The surface in question belongs to the acyl carrier protein of Actinomyces graevenitzii: a patch of helices and connecting loops where acidic side chains surround exposed leucines. The binder covering it is an antibody Fv.

Target sequence: MAHERSEIVKAIAQIVNEETGVDAARVVEGASFAADLDIDSLDLLSITTRIEEHFNITIADTQATALRTVGEAVDLVASLES

Starting binder: VH: EVQLVESGGGLVQPGGSLRLSCAASGFTERVLAYHWVRQAPGKGLEWVASIDVITGNTYYADSVKGRFTISADTSKNTAYLQMNSLRAEDTAVYYCARIVLGRSGKPIPKEYWGQGTLVTVSS VL: DIQMTQSPSSLSASVGDRVTITCRASQSRDRRYAWYQQKPGKAPKLLIYSASSLQSGVPSRFSGSRSGTDFTLTISSLQPEDFATYYCQQYYGSRLTFGQGTKVEIK

Predicted starting complex, target first:
């Protein structure tokens, strides 16, 4: 069953916190991974692996490294669940 | 066969410049990053600089900021370290590490190291 | 500003001994901790990544653990080829920080 958008944001925020130490409260849809959260391409690969596991989806590495914002990650999860 | 080869080291006077190269061949994986790590004779490892090849962002240790510039040319599978205003304390073996995407979406990037190139800064 | 304090700076041990090396970060928020082995004249070799994960091809006698800001490398039964210098490393904020190293010598 597909998740509501707010549930996806919450899960991603928890994953980001566990993988990088970034405060989950800062992980909002408008936040840029690089500019706002200081999350680089190596961190982003780790985060997306955890996202794949959590939502039981497959994200290509090229899709993962192209993500710029948390909202884009939410969009990607939502699209891959449908 | 996978190879990662540093070059460009040598003897240089204080205040001089050198350009190091880190040439990769035989790789099939997409590169994510390069790191330069140096080791002074008889001393430990010291990170120098990094480039995130995806974003183009560069990062430097405080000891080299403003004097060293890391760059990469993805069409040549080569990273560079331009070293200006060299000092005696920059004397070290310089290692290049190349970080590539793992196989089929594995969470662990693969990490490859060259054998190093010696830079000696002495009058 | 992340500092990595590694202890001991050196140790002497016999083949078969259990060896423990500890590294303490001044602050720790990331899971990106690694242990490297280096032999004279050679590049560093990655042993442990993500604090406790064993790199492919590394013998199972090597293990890593984390408790808060403390990171431990354990060699359960030291072998002759394990005499080397070991470095902890943290990747945080796109910066790498190495401990000062631990030289493991034959007793």
């Amino acid at each position: 069953m597909a998740h509501e958008r707010s549930e996806i944001v919450k899960a991603i925020a928890q994953i980001v916190n566990e993988e990088t130490g970034v405060d989950a409260a800062r992980v909002v849809e408008g936040a840029s991974f690089a500019a706002d959260l200081d999350i680089d391409s190596l961190d982003l690969l780790s985060i997306t692996t955890r996202i794949e596991e959590h939502f039981n989806i497959t994200i290509a590495d090229t899709q993962a490294t192209a993500l710029r914002t948390v909202g884009e990650a939410v969009d990607l999860v939502a699209s891959l669940e449908s | 066969e996978v190879q990662l080869v540093e070059s460009g080291g040598g003897l240089v006077q204080p205040g001089g410049s050198l350009r190091l190269s880190c040439a990769a061949s035989g790789f099939t994986e997409r590169v994510l990053a390069y790191h330069w790590v140096r080791q002074a004779p008889g001393k430990g490892l010291e990170w120098v600089a990094s480039i995130d090849v995806i974003t183009g962002n560069t990062y430097y240790a405080d000891s080299v900021k403003g004097r060293f510039t890391i760059s990469a040319d993805t069409s040549k599978n080569t990273a560079y370290l331009q070293m200006n205003s060299l000092r005696a304390e920059d004397t070290a073996v310089y290692y290049c590490a190349r970080i590539v995407l793992g196989r089929s979406g594995k969470p662990i990037p693969k990490e490859y190291w060259g054998q190093g190139t010696l830079v000696t800064v002495s009058s | 500003d992340i500092q990595m304090t590694q202890s001991p700076s050196s140790l002497s041990a016999s083949v078969g001994d259990r060896v423990t090396i500890t590294c303490r970060a001044s602050q720790s928020r990331d899971r990106r901790y690694a242990w490297y082995q280096q032999k004279p004249g050679k590049a560093p070799k990655l042993l442990i990544y993500s604090a406790s994960s064993l790199q492919s091809g590394v013998p199972s006698r090597f293990s890593g653990s984390r408790s808060g800001t403390d990171f431990t490398l354990t060699i359960s039964s030291l072998q002759p080829e394990d005499f080397a210098t070991y470095y902890c490393q943290q990747y945080y904020g796109s910066r790498l920080t190495f401990g000062q190293g631990t030289k493991v010598e034959i007793k």

All structures and effects here are computational predictions, judged at the binding interface, and none has been measured. Binder residues carry H: or L: for the heavy or light chain, and target residues have no prefix. Numbering is sequential along each chain. Each mutant is made from, and compared with, the best design so far, called the template.

## Mutant 1

Problem: H:Arg30 in CDR-H1 grazes Thr62 and Thr65, and L:Arg29 in CDR-L1 grazes Thr20 and Gly21. Is H:Arg30Leu + L:Arg29Leu worth synthesizing for tighter binding?

Solution: No, it is predicted to bind far worse, with no reliable pose. Losing positive charge against an acidic target may matter, but neither mutation is isolated.

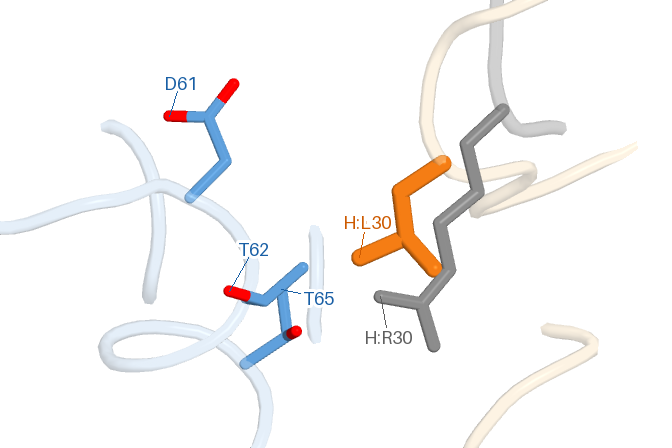
H:Arg30Leu near Asp61, Thr62 and Thr65, with the old side chain gray, the new one orange and target residues blue. Here and below, any dashes link polar atoms that lie close in one sampled model; the text follows the consensus of the predictions, so the two can differ.

## Mutant 2

Problem: H:Leu32 in CDR-H1 rests against Leu42. What is H:Leu32Glu likely to do to binding?

Solution: It is predicted to diminish it greatly, and the complex cannot be placed with confidence. A carboxylate is probably a poor replacement in a leucine-to-leucine contact, especially on an acidic target.

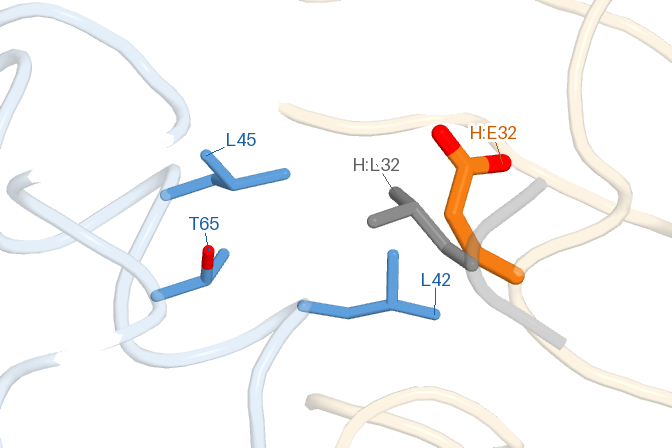
H:Leu32Glu with Leu42, Leu45 and Thr65.

## Mutant 3

Problem: H:Gly105 in CDR-H3 hydrogen-bonds to Asp61 through its backbone, while L:Arg29 brushes Thr20 and Gly21. Is H:Gly105Ala + L:Arg29Ile likely to make the binder stickier?

Solution: No, it is predicted to be far less sticky, with no dependable pose. Alanine might restrict the loop's backbone, or the missing arginine might be responsible, as it could be in mutant 1.

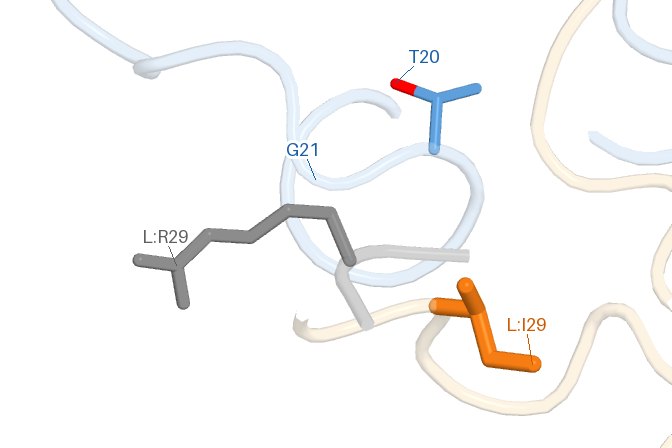
L:Arg29Ile, laid onto the template's pose, with Thr20 and Gly21.

## Mutant 4

Problem: L:Tyr92 in CDR-L3 makes only slight contact with Thr20. If we make L:Tyr92Phe, do we lose affinity?

Solution: No, predicted affinity is kept, and the template stands. Phenylalanine packs against Thr20 and Gly21 without a clear gain, so the hydroxyl seems dispensable.

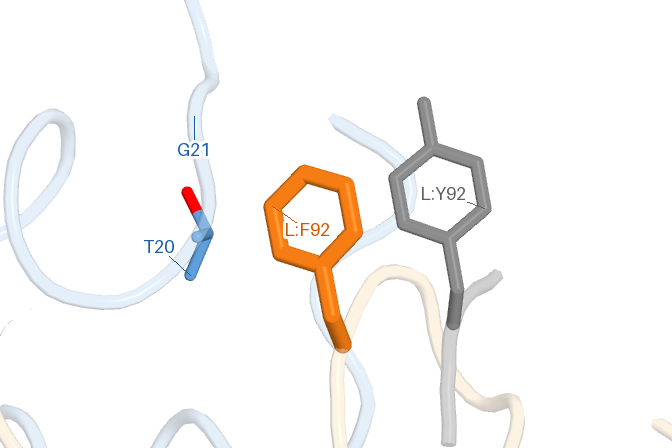
L:Tyr92Phe with Thr20 and Gly21.

## Mutant 5

Problem: L:Asp30 in CDR-L1 just reaches Glu19. Does L:Asp30Ser improve or worsen binding?

Solution: Neither; it looks neutral in the prediction and is not adopted. Serine settles against Thr20, and H:Ala33 and H:Ile99 meet Leu42. Removing an acid near Glu19 sounds helpful, but their contact may be too slight to matter.

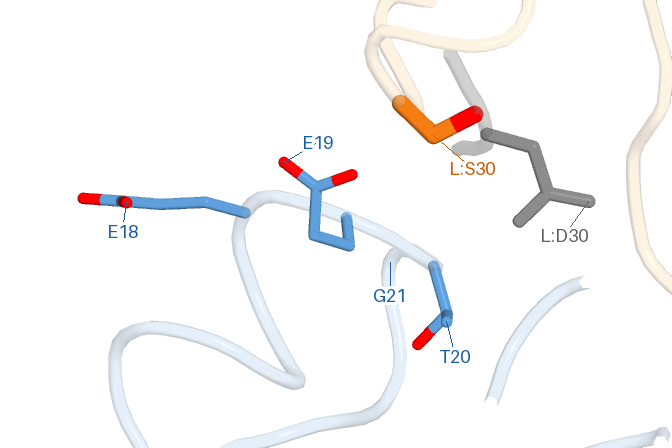
L:Asp30Ser with Glu18, Glu19, Thr20 and Gly21.

## Mutant 6

Problem: L:Tyr91 in CDR-L3 hydrogen-bonds to Asp40 and packs against Asp40 and Leu42. Does L:Tyr91Phe compromise recognition of the target?

Solution: No, predicted recognition improves greatly, and this becomes the template. Phenylalanine itself has no lasting target contact, but L:Arg29 now hydrogen-bonds to the backbone of Thr20 and Leu37 and lies against Val22. Removing the hydroxyl may let the light chain seat differently, which would make the benefit indirect.

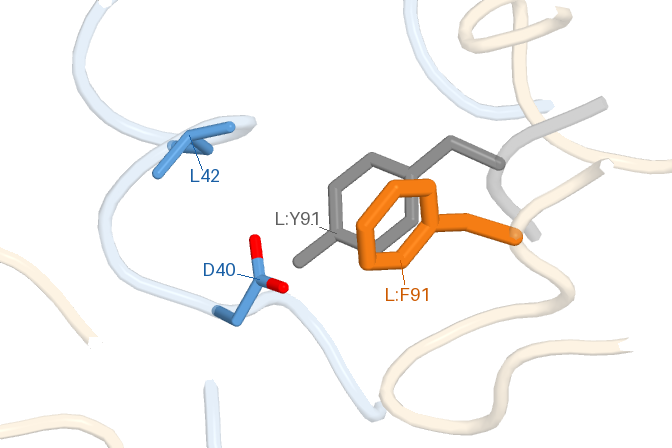
L:Tyr91Phe with Asp40 and Leu42.

## Mutant 7

Problem: L:Arg32 in CDR-L1 forms salt bridges with Asp40 and Asp43 and packs against Leu42 and Asp43. Is L:Arg32Lys worth making for tighter binding?

Solution: No, predicted binding is far worse. Lysine keeps the salt bridges but loses the packing, and L:Arg29 loses its hold on Thr20, Gly21 and Val22. Charge alone seems insufficient: arginine's broad, flat guanidinium may help position the whole loop.

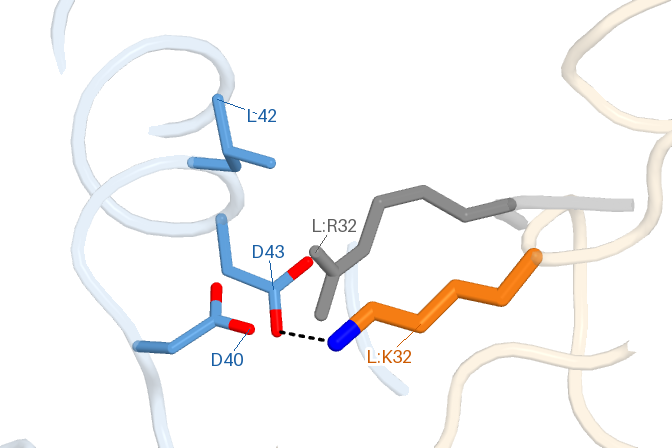
L:Arg32Lys with Asp40, Leu42 and Asp43.

## Mutant 8

Problem: In this template, H:Arg30 hydrogen-bonds to Thr65. What is H:Arg30Ile likely to do to binding?

Solution: Likely nothing, by the prediction, so the template stays. Isoleucine makes no persistent contact, suggesting that the hydrogen bond is worth little. This also points toward L:Arg29Leu as the trouble in mutant 1, although the template and substitution differ.

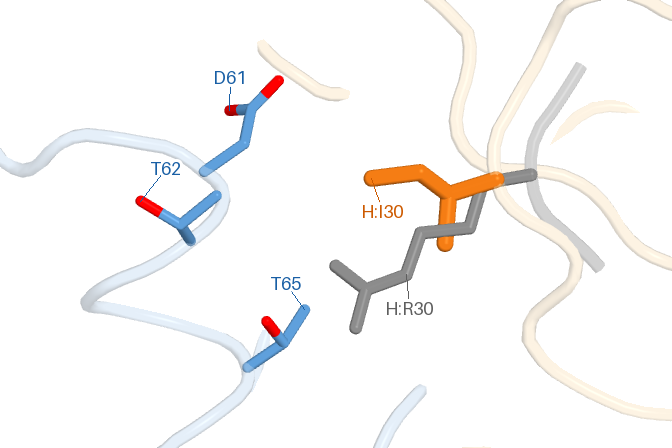
H:Arg30Ile with Asp61, Thr62 and Thr65.

## Mutant 9

Problem: H:Asp52 in CDR-H2 hydrogen-bonds to the side chain and backbone of Ser41, and L:Arg32 pairs with Asp40 and Asp43. Is H:Asp52Tyr + L:Arg32Ala likely to be stickier?

Solution: No, it is expected to be far less sticky, and no trustworthy pose emerges. Since even lysine is a poor substitute for L:Arg32, alanine could suffice to explain this. Tyrosine might also crowd Ser41, but its share is unknown.

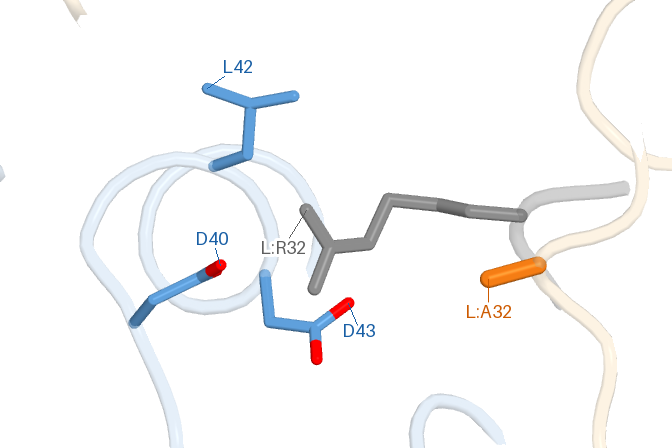
L:Arg32Ala, laid onto the template's pose, with Asp40, Leu42 and Asp43.

## Mutant 10

Problem: L:Ser52 in CDR-L2 has no regular contact with the target. Does L:Ser52Thr cost affinity?

Solution: No, computed affinity holds, and the template is unchanged. Threonine also stays clear of the target, so its extra methyl presumably has nothing to act on.

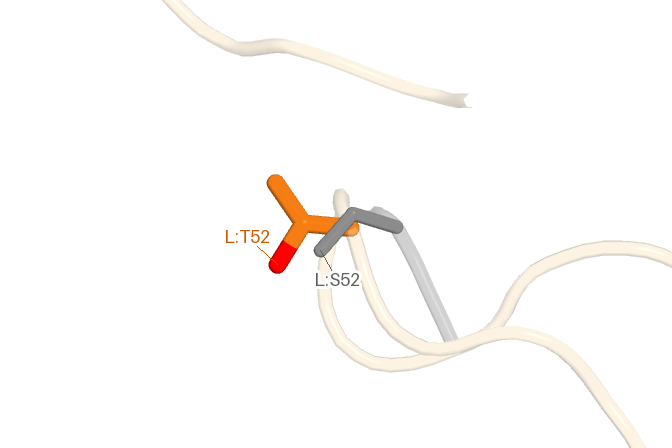
L:Ser52Thr, with no target residue close enough to draw.

## Mutant 11

Problem: H:Ile54 in CDR-H2 lies against Ser41 and Thr65, and L:Ser94 in CDR-L3 hydrogen-bonds to Asp38 through side chain and backbone. Does H:Ile54Thr + L:Ser94Asp improve or worsen binding?

Solution: It worsens predicted binding greatly, leaving the pose uncertain. Aspartate could repel Asp38, and threonine offers less nonpolar surface than isoleucine. Either or both may be responsible.

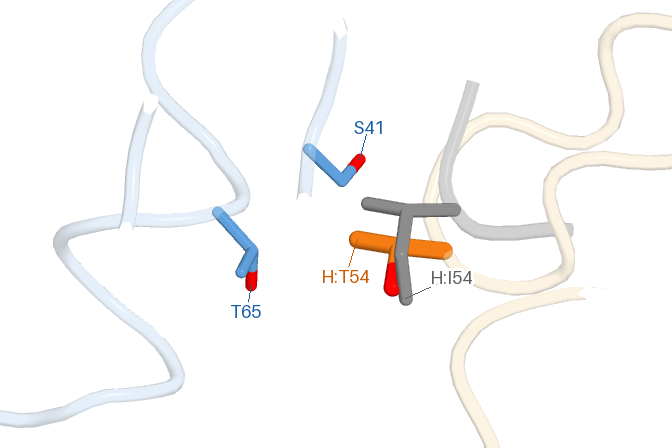
H:Ile54Thr with Ser41 and Thr65.

## Mutant 12

Problem: H:Thr55 in CDR-H2 skims Ser41, and H:Pro107 in CDR-H3 rests on Asp61. Does H:Thr55Leu + H:Pro107Arg compromise recognition?

Solution: No, predicted recognition improves, and both mutations enter the template. Leucine packs against Asp40, Ser41 and Arg68. Arginine lies along Leu45, forms salt bridges with Glu52 and Asp61, and hydrogen-bonds to Thr49 and the Ile59 backbone. Nearby, H:Asp52 packs on Ser41 but comes close to the like-charged Asp40. Added packing and charge pairing both plausibly help, and the credit cannot be divided.

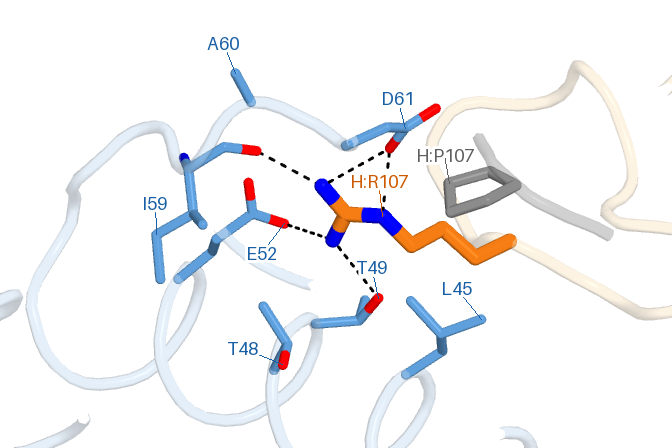
H:Pro107Arg with Leu45, Thr49, Glu52, Ile59, Asp61 and their neighbors.

## Mutant 13

Problem: H:Arg107 bridges Glu52 and Asp61. L:Arg29 hydrogen-bonds to the backbone of Thr20, Leu37 and Asp38 and packs against Gly21 and Val22. Is H:Arg107Ser + L:Arg29Ile worth synthesizing?

Solution: No, it is predicted to bind far worse, in a shifted pose. Serine hydrogen-bonds to Asp61 and H:Lys106 gains a salt bridge there, but isoleucine only grazes Glu18 and Gly21. H:Leu32 leaves Leu42 and Leu45, and H:Leu55 leaves Ser41. The arginines may anchor separate parts of the interface, though their effects are not separated here.

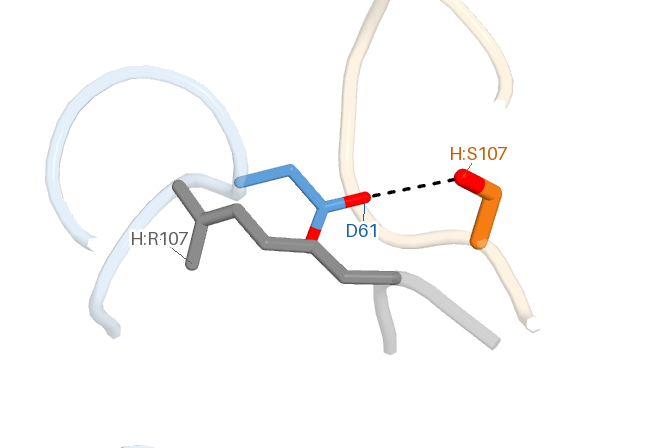
H:Arg107Ser with Asp61, the old binder laid onto the new pose.

## Mutant 14

Problem: H:Lys106 in CDR-H3 lightly touches Thr49, as L:Tyr92 does Asp38. What is H:Lys106Glu + L:Tyr92Gly likely to do to binding?

Solution: Little or nothing, as modelled, and the template stays. Neither new residue holds a target contact. L:Arg29 loses Thr20, Val22 and Leu37, while L:Arg31 picks up Thr20 and H:Asn57 meets Ala34. These exchanges may offset each other, and both mutated sites appear peripheral.

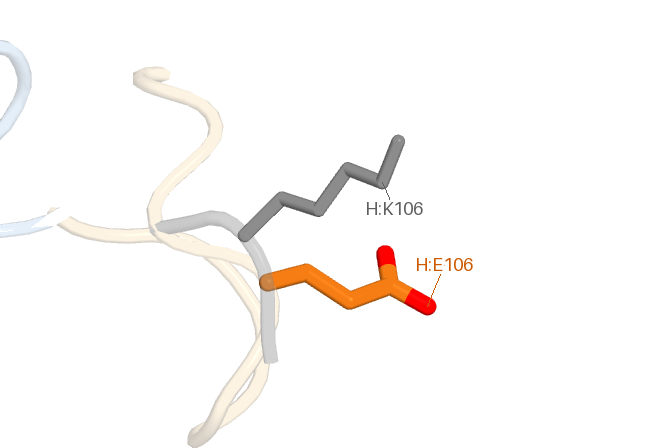
H:Lys106Glu, the old binder laid onto the new pose, with no target residue near enough to draw.

## Mutant 15

Problem: H:Leu55 packs against Asp40, Ser41 and Arg68, and L:Ser94 hydrogen-bonds to Asp38. Is H:Leu55Phe + L:Ser94Pro likely to make the binder stickier?

Solution: Yes, it is predicted to be stickier, and it becomes the template. Phenylalanine keeps leucine's contacts and adds Ala34 and Leu44. Proline trades hydrogen bonding for packing on Asp38, and H:Asp52 is no longer close to Asp40. The ring may fill its site better and proline may stiffen its loop, but neither is tested alone.

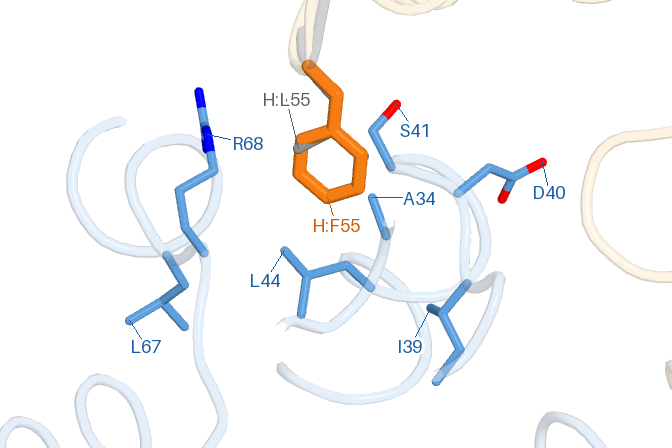
H:Leu55Phe with Ala34, Asp40, Ser41, Leu44, Arg68 and their neighbors.

## Mutant 16

Problem: H:Asn57 in CDR-H2 brushes Ala34, and H:Lys106 brushes Thr49. If we make H:Asn57Thr + H:Lys106Arg, do we lose affinity?

Solution: No, predicted affinity is about the same, and neither mutation is adopted. Threonine still only skims Ala34, while arginine just reaches Thr49 and Glu53. As in mutant 14, the side chain at H:106 seems too marginal to matter much.

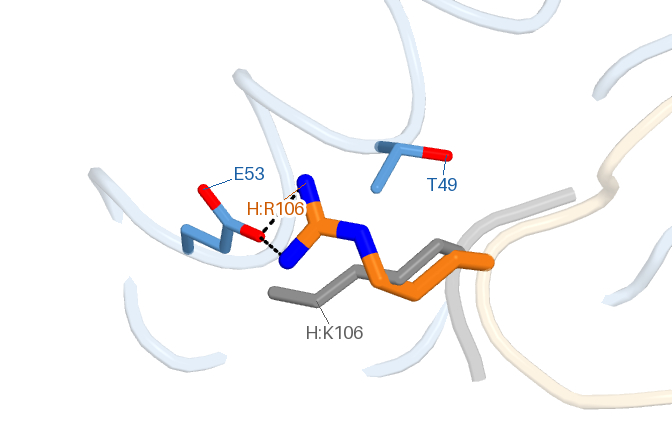
H:Lys106Arg with Thr49 and Glu53.

## Mutant 17

Problem: H:Pro109 in CDR-H3 sits against Leu42. Does H:Pro109Asn improve or worsen binding?

Solution: Neither, in the prediction, so proline stays. Asparagine hardly reaches Leu42, and H:Arg107 gives up Leu45 and Thr49 for a hydrogen bond to Thr48. Meanwhile H:Arg103 pairs with Asp61 and H:Lys106 packs on Thr49. The loop apparently rearranges enough to compensate.

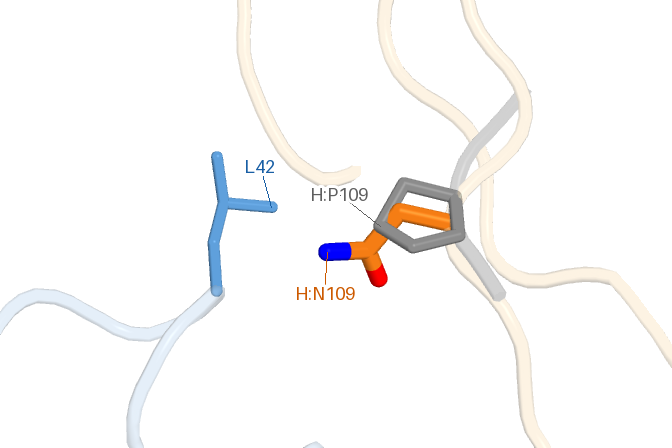
H:Pro109Asn with Leu42.

## Mutant 18

Problem: H:Arg30 hydrogen-bonds to and packs against Thr65, while H:Phe55 contacts Ala34, Asp40, Ser41, Leu44 and Arg68. Does H:Arg30Ile + H:Phe55Leu compromise recognition?

Solution: Yes, predicted recognition is worse, and the template stands. Isoleucine only grazes Asp61, and leucine keeps the ring's contacts except Leu44. Because H:Arg30Ile alone is neutral in mutant 8, losing the ring is the likelier cause, although that comparison uses an earlier template.

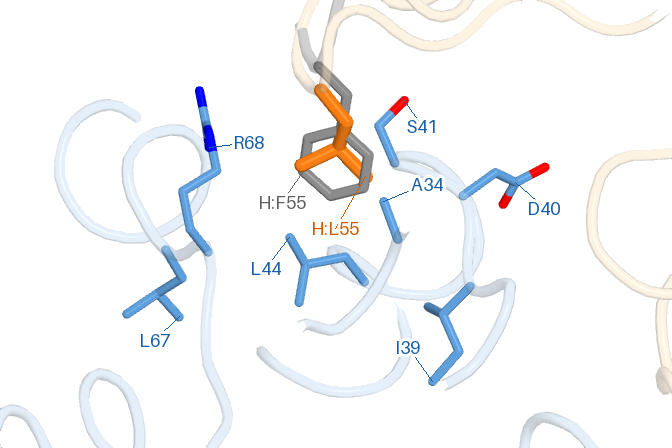
H:Phe55Leu with Ala34, Asp40, Ser41, Leu44, Arg68 and their neighbors.

## The resulting design

The best design is mutant 15, which differs from the start by H:Thr55Phe + H:Pro107Arg + L:Tyr91Phe + L:Ser94Pro. It is predicted to bind far better than the starting antibody, with a confidently modelled interface.

Final binder: VH: EVQLVESGGGLVQPGGSLRLSCAASGFTERVLAYHWVRQAPGKGLEWVASIDVIFGNTYYADSVKGRFTISADTSKNTAYLQMNSLRAEDTAVYYCARIVLGRSGKRIPKEYWGQGTLVTVSS VL: DIQMTQSPSSLSASVGDRVTITCRASQSRDRRYAWYQQKPGKAPKLLIYSASSLQSGVPSRFSGSRSGTDFTLTISSLQPEDFATYYCQQFYGPRLTFGQGTKVEIK

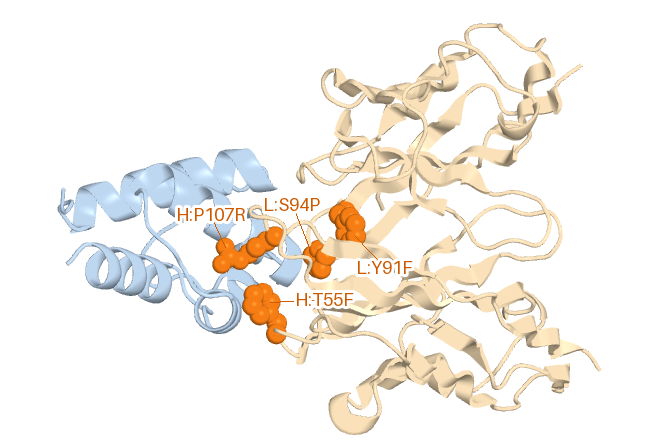
The final complex, with the target pale blue, the binder pale orange and side chains that differ from the start as orange spheres.

## What this target wants

The predictions favor arginines that both pack and make polar contacts. The clearest is L:Arg32 at Asp40 and Asp43, where lysine falls far short. H:Arg107 spans Glu52 and Asp61, and L:Arg29 holds the backbone at Thr20, Leu37 and Asp38. Every mutant replacing either fares far worse in the predictions, though always with a second mutation present.

They also favor nonpolar cover for the target's leucines: H:Leu32 on Leu42 and Leu45, and probably an aromatic ring at H:55 reaching Leu44. H:Asp52 and H:Ile54 hold Ser41 and are best kept, although neither is tested alone. At L:91, phenylalanine is preferred to tyrosine despite the lost hydrogen bond, and L:94 accommodates proline against Asp38.

The changes to avoid are an acid at H:32, probably an acid at L:94, and removal of the anchoring arginines. The substitutions tried at L:30, L:52, L:92, H:57, H:106 and H:109 leave predicted binding about the same, so charge and packing appear to count mainly where a side chain is well seated against the target.